How can a small protein cover exposed aromatic rings and prolines while also accommodating the charged side chains and backbone groups between them? That is the problem posed by this site on a carboxyltransferase domain-containing protein from Gammaproteobacteria.

Target sequence: MWYDESVGPELALVAKRAGLSVDELIQQHCNHDYCVFALGFAPGYGFMGLVDEALATPRLKTLRRKVAAGSVGIADRQTAIYPLLSPGGWNILGRTNVPLFEYAKRGEPLFRPGDKVRFRAISREEFEADGGDTTPMEERS

Starting minibinder, 87 residues: SKEERKKKLEKVLKKAKKNTVKEVNKSVKKMEKSKNPELRKLAKQIEDNKDETIEFFLLIRDNPDDFEDVKIENLEEMAKYKWQVAD

Folding the sequences together gives this model.
Amino acid sequence: MWYDESVGPELALVAKRAGLSVDELIQQHCNHDYCVFALGFAPGYGFMGLVDEALATPRLKTLRRKVAAGSVGIADRQTAIYPLLSPGGWNILGRTNVPLFEYAKRGEPLFRPGDKVRFRAISREEFEADGGDTTPMEERS
Amino acid sequence: SKEERKKKLEKVLKKAKKNTVKEVNKSVKKMEKSKNPELRKLAKQIEDNKDETIEFFLLIRDNPDDFEDVKIENLEEMAKYKWQVAD
Repeated sequence: MWYDESVGPELALVAKRAGLSVDELIQQHCNHDYCVFALGFAPGYGFMGLVDEALATPRLKTLRRKVAAGSVGIADRQTAIYPLLSPGGWNILGRTNVPLFEYAKRGEPLFRPGDKVRFRAISREEFEADGGDTTPMEERS
Repeated sequence: SKEERKKKLEKVLKKAKKNTVKEVNKSVKKMEKSKNPELRKLAKQIEDNKDETIEFFLLIRDNPDDFEDVKIENLEEMAKYKWQVAD
């Protein structure tokens, strides 16, 4: 997961709300085992929790119209990866390069209920080397 | 044509909304009865995900020209998707 404000427009805001530096937020988000407590919404969409109470952040009041595929967000005590481009109201911290929707459509979903998941922070250079899309998240209108 | 896409969107989004309400309500009931206290805590957040998802469908329905890059076939997958909850 690449944590960066260009692809995670709420990264600094969530950190400020929590009373943390951005680096401390990243460490607390990725240095934690999450449980996939539900699969829903769309193929490949795994809802994970519990996010540390210190990081818990209310949804955006107005949906972001276009959340890029691979975006990773927090809503209250949940975290998840968006498997496809869609509107969404989660606070976005960064981006992954995992074709979740395609795997799930082929009957090979990456996430199953009860799975344990941990994020690993990677650099922009590592993300690009893996084929990641570094296009900045579109501004909210 | 834009009118044809708008009509297809209205039809599929109505189905997707109905399926989402059904599957979320079923999932919340299962989570509320779980022996795992963390799943019981998350049941309300799954309910909140329902409301966000409905708002998402309404946004696309009401602004079809802004969401031409959302494929109807993907919405059809959502309309039939069965939710799953951890034990």

Every structure here, and every gain, loss or tie, is a computational estimate rather than a measurement. Each variant is compared with the parent, the best design so far, and its swaps carry forward only if it becomes the new parent.

## Positions 39 and 45

With leucine 39 to methionine and glutamine 45 to histidine, does the binder still hold on as well? Yes, about as well, by prediction. Met39 takes over leucine's contact with target Phe37. His45 gives up a hydrogen bond to the target's Arg77 backbone and rests against Asp76 and Gln78, suggesting that the bond is dispensable.

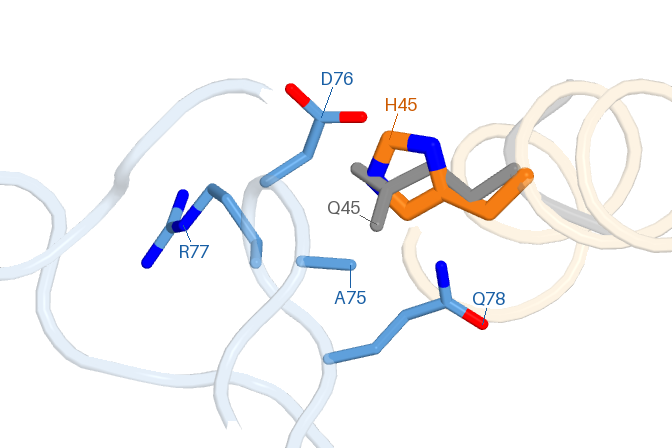
Glutamine 45 (gray) to histidine (orange), beside target Asp76, Arg77 and Gln78 (blue). Here and below, any dashes link polar atoms that lie close in one sampled model; the text follows the consensus of the predictions, so the two can differ.

## Position 46

Does isoleucine 46 to phenylalanine undermine what the parent does well? No, it is predicted to build on it. The ring keeps isoleucine's contacts with target Phe37 and Phe47 and also reaches Ala38, probably filling this nonpolar patch more completely. This variant becomes the parent.

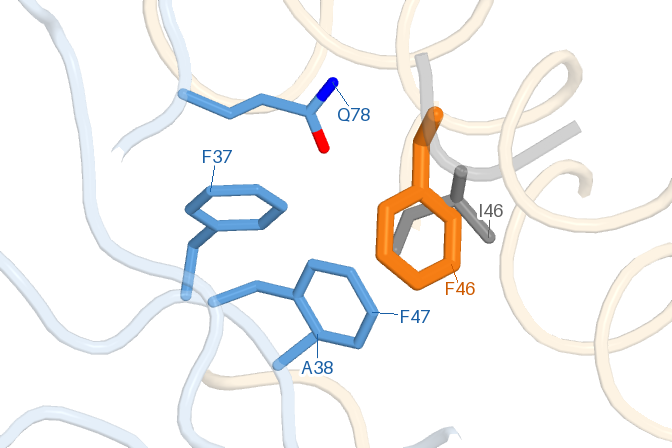
Isoleucine 46 to phenylalanine, with target Phe37, Ala38 and Phe47.

## Positions 67 and 78

Do phenylalanine 67 to isoleucine and methionine 78 to leucine make the design bind less or more avidly? Less avidly, as computed. Ile67 keeps target Pro87 but loses Arg65, while Leu78 keeps target Ala42 but loses Phe41. The shorter reach of either side chain could be responsible.

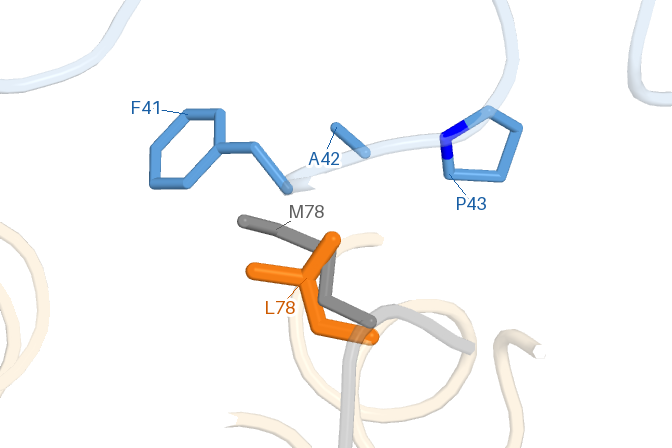
Methionine 78 to leucine, near target Phe41 and Ala42.

## Position 45

How would you describe the impact of glutamine 45 to aspartate? Negligible, the prediction suggests. Asp45 keeps the hydrogen bond to the target's Arg77 backbone, and its own backbone bonds to target Gln78. Its negative charge sits near target Asp76, which may offset any benefit.

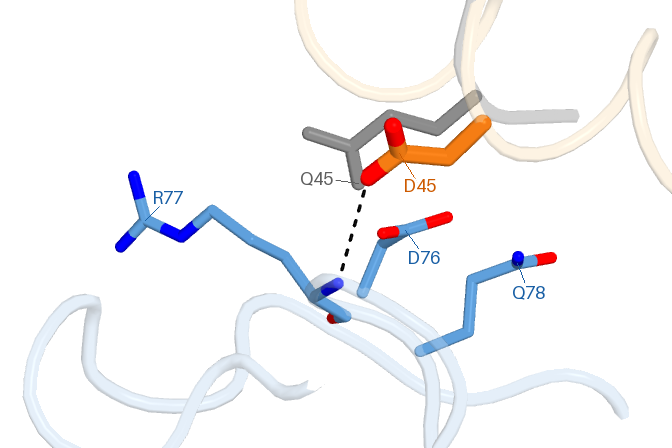
Glutamine 45 to aspartate, with target Asp76, Arg77 and Gln78.

## Positions 20 and 45

Do threonine 20 to leucine and glutamine 45 to aspartate give a tighter or a looser binder? Tighter, by prediction, and this becomes the parent. Thr20 has no lasting contact, whereas Leu20 reaches target Phe41, as binder Phe46 and Asn49 now also do. Since aspartate alone makes little difference, leucine's nonpolar cover for that ring probably supplies the gain.

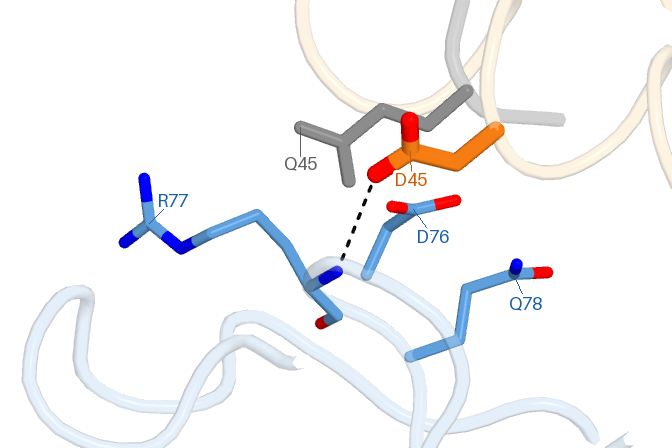
Glutamine 45 to aspartate in this pairing, beside target Asp76, Arg77 and Gln78.

## Position 77

Does the glutamate 77 to glycine variant hold on as well as the parent? No, it is expected to hold on less well. Glutamate lies against target Pro43 and Phe101, and glycine has no side chain to replace it. Glycine's flexibility may also unsettle the binder's third helix.

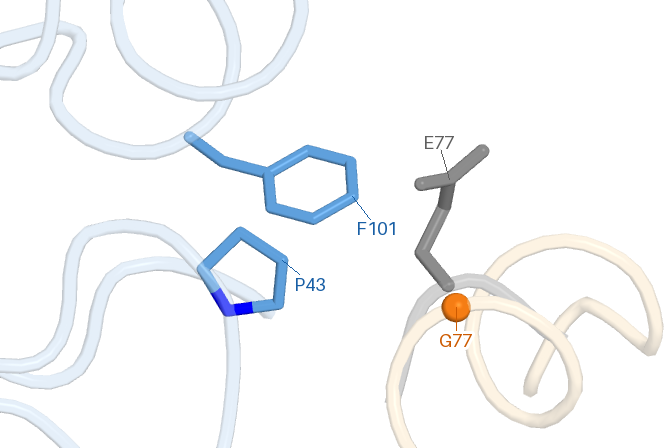
Glutamate 77 to glycine, with target Pro43 and Phe101.

## Positions 31 and 67

Do methionine 31 to phenylalanine and phenylalanine 67 to glutamine undermine the parent? Yes, and the predicted loss is large. Position 31 touches target Phe37 either way. Gln67 hydrogen-bonds to the target's Arg65 backbone and still meets Pro87, but loses the ring's packing against Arg65 and Lys66. A polar amide may be a poor substitute, though Phe31 could share the blame.

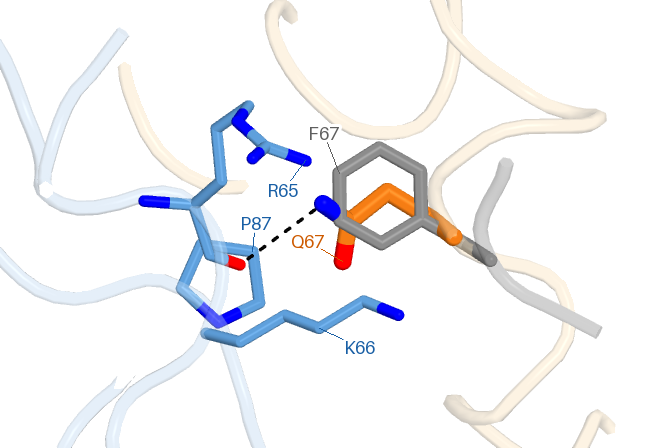
Phenylalanine 67 to glutamine, with target Arg65, Lys66 and Pro87.

## Position 83

Can you tell whether the tryptophan 83 to phenylalanine variant binds less or more avidly? About equally avidly, as modelled. Both rings cover target Gly40 and Phe41, so tryptophan's extra bulk appears unnecessary. The parent keeps Trp83.

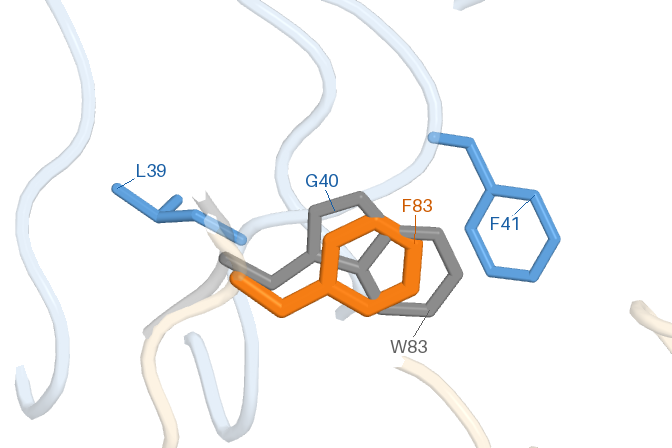
Tryptophan 83 to phenylalanine, beside target Gly40 and Phe41.

## Positions 56 and 67

What is the impact of phenylalanine 56 to histidine with phenylalanine 67 to leucine? Negative, the prediction suggests. His56 touches more target residues and hydrogen-bonds to the Pro87 backbone, but Leu67 loses target Arg65 and Pro87. Binder Leu20, Phe46 and Asn49 also leave target Phe41. Either swap could be at fault.

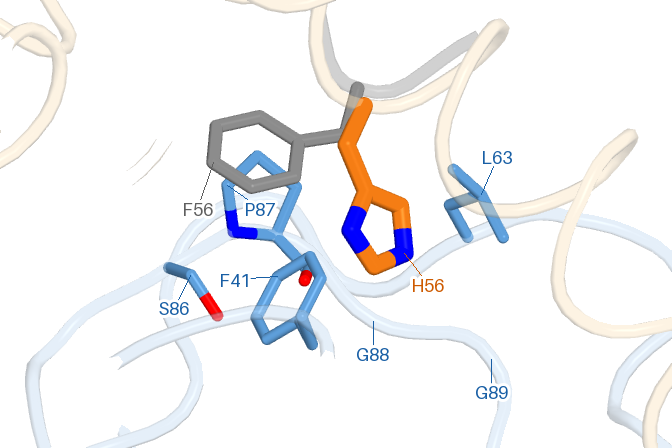
Phenylalanine 56 to histidine, among target Phe41, Leu63, Pro87 and Gly88.

## Positions 56 and 86

With phenylalanine 56 to tyrosine and alanine 86 to tryptophan, is binding tighter or looser? Neither; predicted affinity roughly matches the parent's. Tyr56 preserves the contacts with target Ser86 and Pro87. Binder Trp86 additionally reaches target Cys35 and Gly114, so touching more surface need not improve a design.

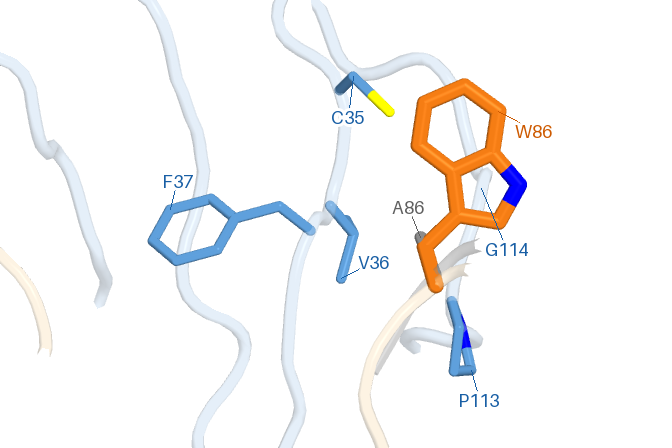
Alanine 86 to tryptophan, with target Cys35, Phe37, Pro113 and Gly114.

## Positions 45 and 67

After aspartate 45 to glutamine and phenylalanine 67 to leucine, does the binder hold on as well? No, its computed hold is weaker. Gln45 keeps both hydrogen bonds, while Leu67 loses target Pro87. Because glutamine and aspartate perform alike in the earlier comparison, the missing ring is the likelier cause.

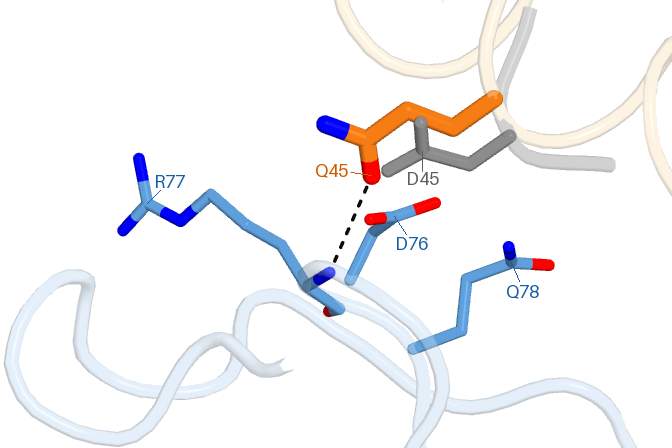
Aspartate 45 to glutamine, beside target Asp76, Arg77 and Gln78.

## Positions 56 and 86 again

Do phenylalanine 56 to alanine and alanine 86 to leucine undermine the parent? No, they are predicted to improve on it, and this variant becomes the parent. Ala56 keeps target Pro87 but loses Ser86. Binder Leu86, like alanine, touches target Phe37 and Pro113 and bonds backbone to backbone with Phe37. These contacts do not explain the gain, and neither swap is tested alone.

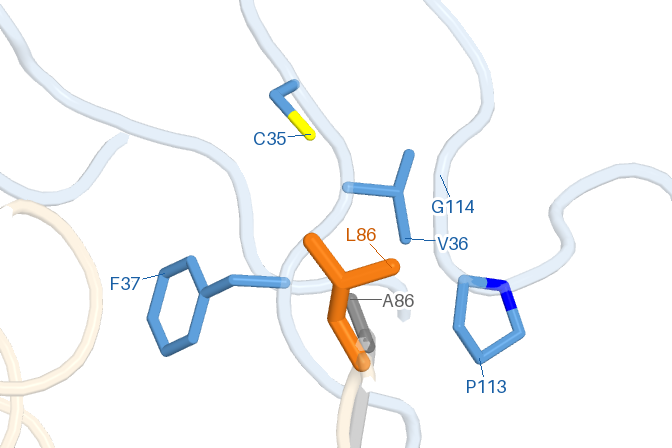
Alanine 86 to leucine, with target Phe37 and Pro113.

## Positions 24 and 60

With valine 24 to methionine and isoleucine 60 to tyrosine, does the variant bind less or more avidly? About equally, by prediction. Position 24 still meets target Phe41, and position 60 target Pro87. The larger side chains find no new partners.

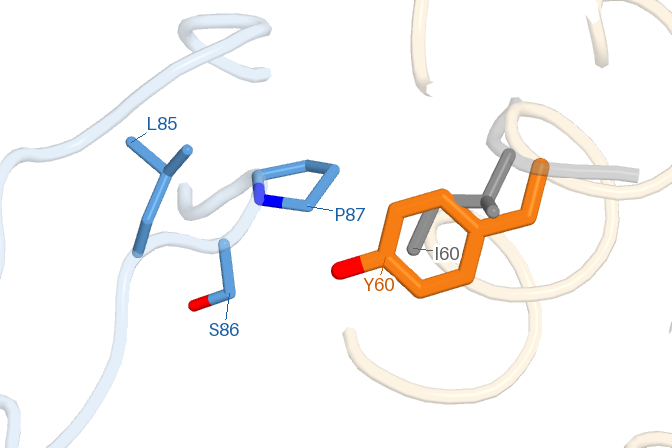
Isoleucine 60 to tyrosine, near target Pro87.

## Positions 50 and 77

How would you judge the impact of lysine 50 to methionine and glutamate 77 to aspartate? Most likely negligible, as computed. Position 50 only grazes target Phe41 either way. Asp77 keeps target Phe101 and adds a salt bridge to Lys105, but such pairs often bring little where water competes.

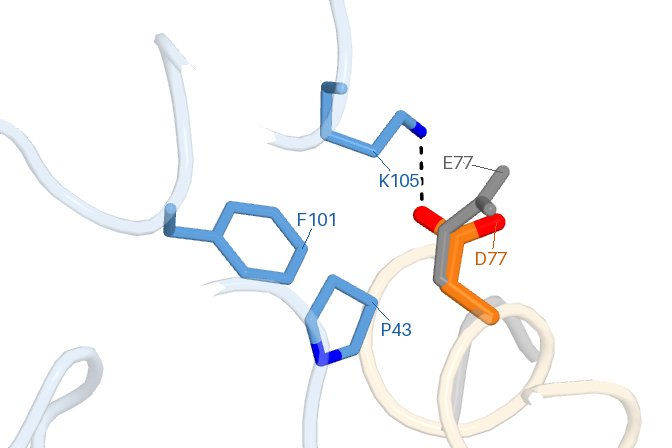
Glutamate 77 to aspartate, with target Phe101 and Lys105.

## Positions 6 and 38

Do lysine 6 to arginine and glutamate 38 to lysine tighten or loosen binding? Neither; expected affinity stays about level. Position 6 makes no lasting target contact. Position 38 leans on target Leu50 with either charge, presumably through the side chain's hydrocarbon portion.

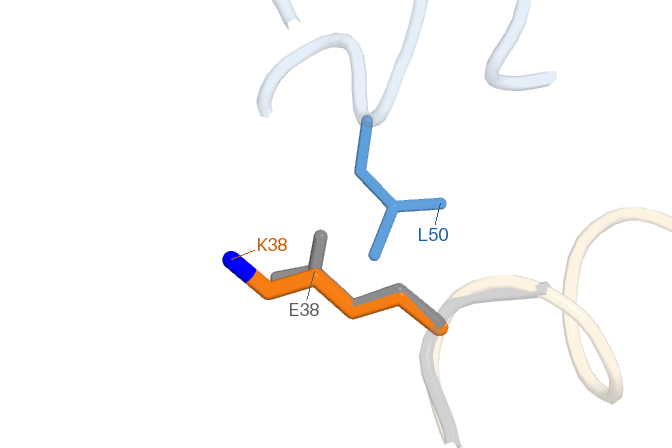
Glutamate 38 to lysine, beside target Leu50.

## Positions 49 and 56

With asparagine 49 to serine and alanine 56 to isoleucine, does the binder hold on as well as before? No, less well, by prediction. Asn49 hydrogen-bonds to target Arg59, Gln78 and Trp90, and the shorter serine loses these bonds. Ile56 adds contacts with target Phe41 and Leu63, while binder Leu20 and Phe46 leave that ring. The lost bonds are a plausible cause, though isoleucine may contribute.

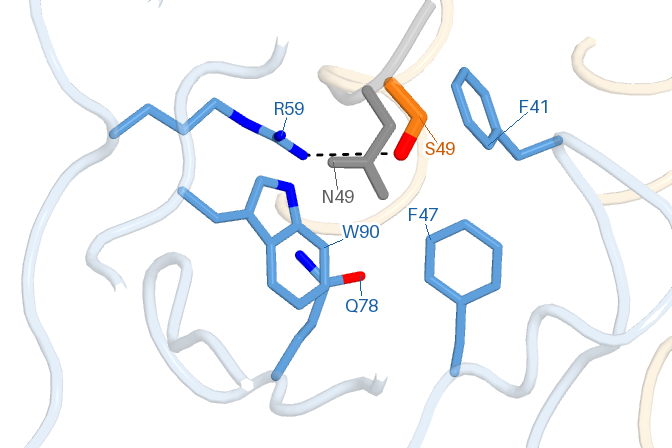
Asparagine 49 to serine, among target Arg59, Gln78 and Trp90.

## Positions 31 and 66

Do methionine 31 to tryptophan and aspartate 66 to tryptophan undermine the parent? Yes, modelled binding weakens. Trp31 adds a contact with target Ala38, while Trp66 replaces a salt bridge to target Arg65 with simple packing. The lost charge pairing or the added bulk could explain the decline.

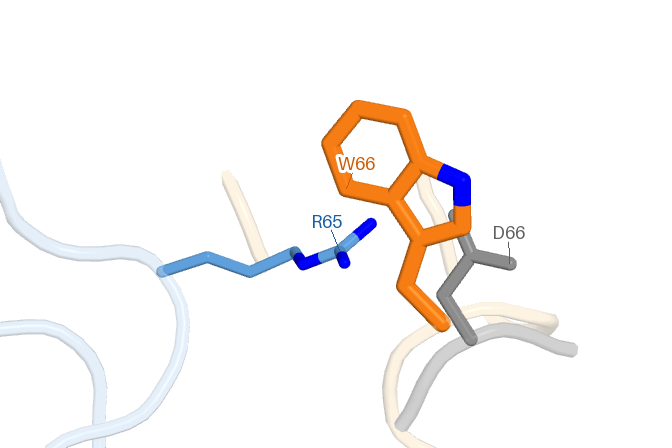
Aspartate 66 to tryptophan, beside target Arg65.

## Position 59

Would you expect the leucine 59 to glutamate variant to bind less or more avidly? The prediction is about equally. Glu59 keeps target Pro87 and trades contact with Leu63 for a salt bridge to Arg65, apparently an even exchange.

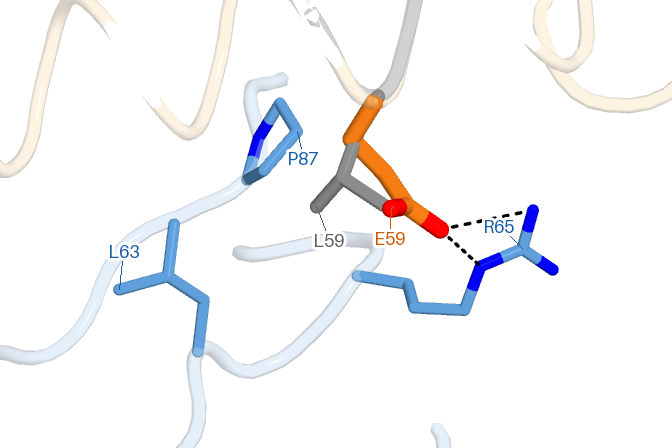
Leucine 59 to glutamate, with target Leu63, Arg65 and Pro87.

## What this target wants

The best design combines threonine 20 to leucine, glutamine 45 to aspartate, isoleucine 46 to phenylalanine, phenylalanine 56 to alanine and alanine 86 to leucine. It is predicted to bind far better than the start, with a confidently modelled interface.

Its sequence: SKEERKKKLEKVLKKAKKNLVKEVNKSVKKMEKSKNPELRKLAKDFEDNKDETIEAFLLIRDNPDDFEDVKIENLEEMAKYKWQVLD

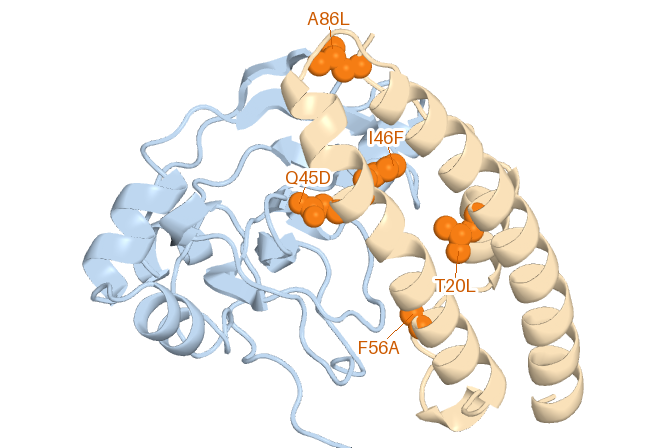
The final complex, with the target pale blue, the binder pale orange and side chains that differ from the start as orange spheres.

The predictions favor nonpolar cover for the target's rings: binder Phe46 against Phe37 and Phe47, and binder Leu20 against Phe41. They also favor keeping binder Phe67 across target Arg65, Lys66 and Pro87. Every variant replacing it fares worse, although each carries a second swap. Binder Ala56 and Leu86 are favored as a pair.

Among the binder's polar residues, paired swaps suggest preserving the hydrogen bonds of Asn49 and the salt bridge of Asp66. Position 77 accepts either acidic side chain, but glycine is disfavored, and aromatic rings at 31 appear only in variants predicted to be weaker. Binder positions 38, 45, 59 and 83 tolerate the alternatives tried, while extra bulk at 24 and 60 brings no computed benefit.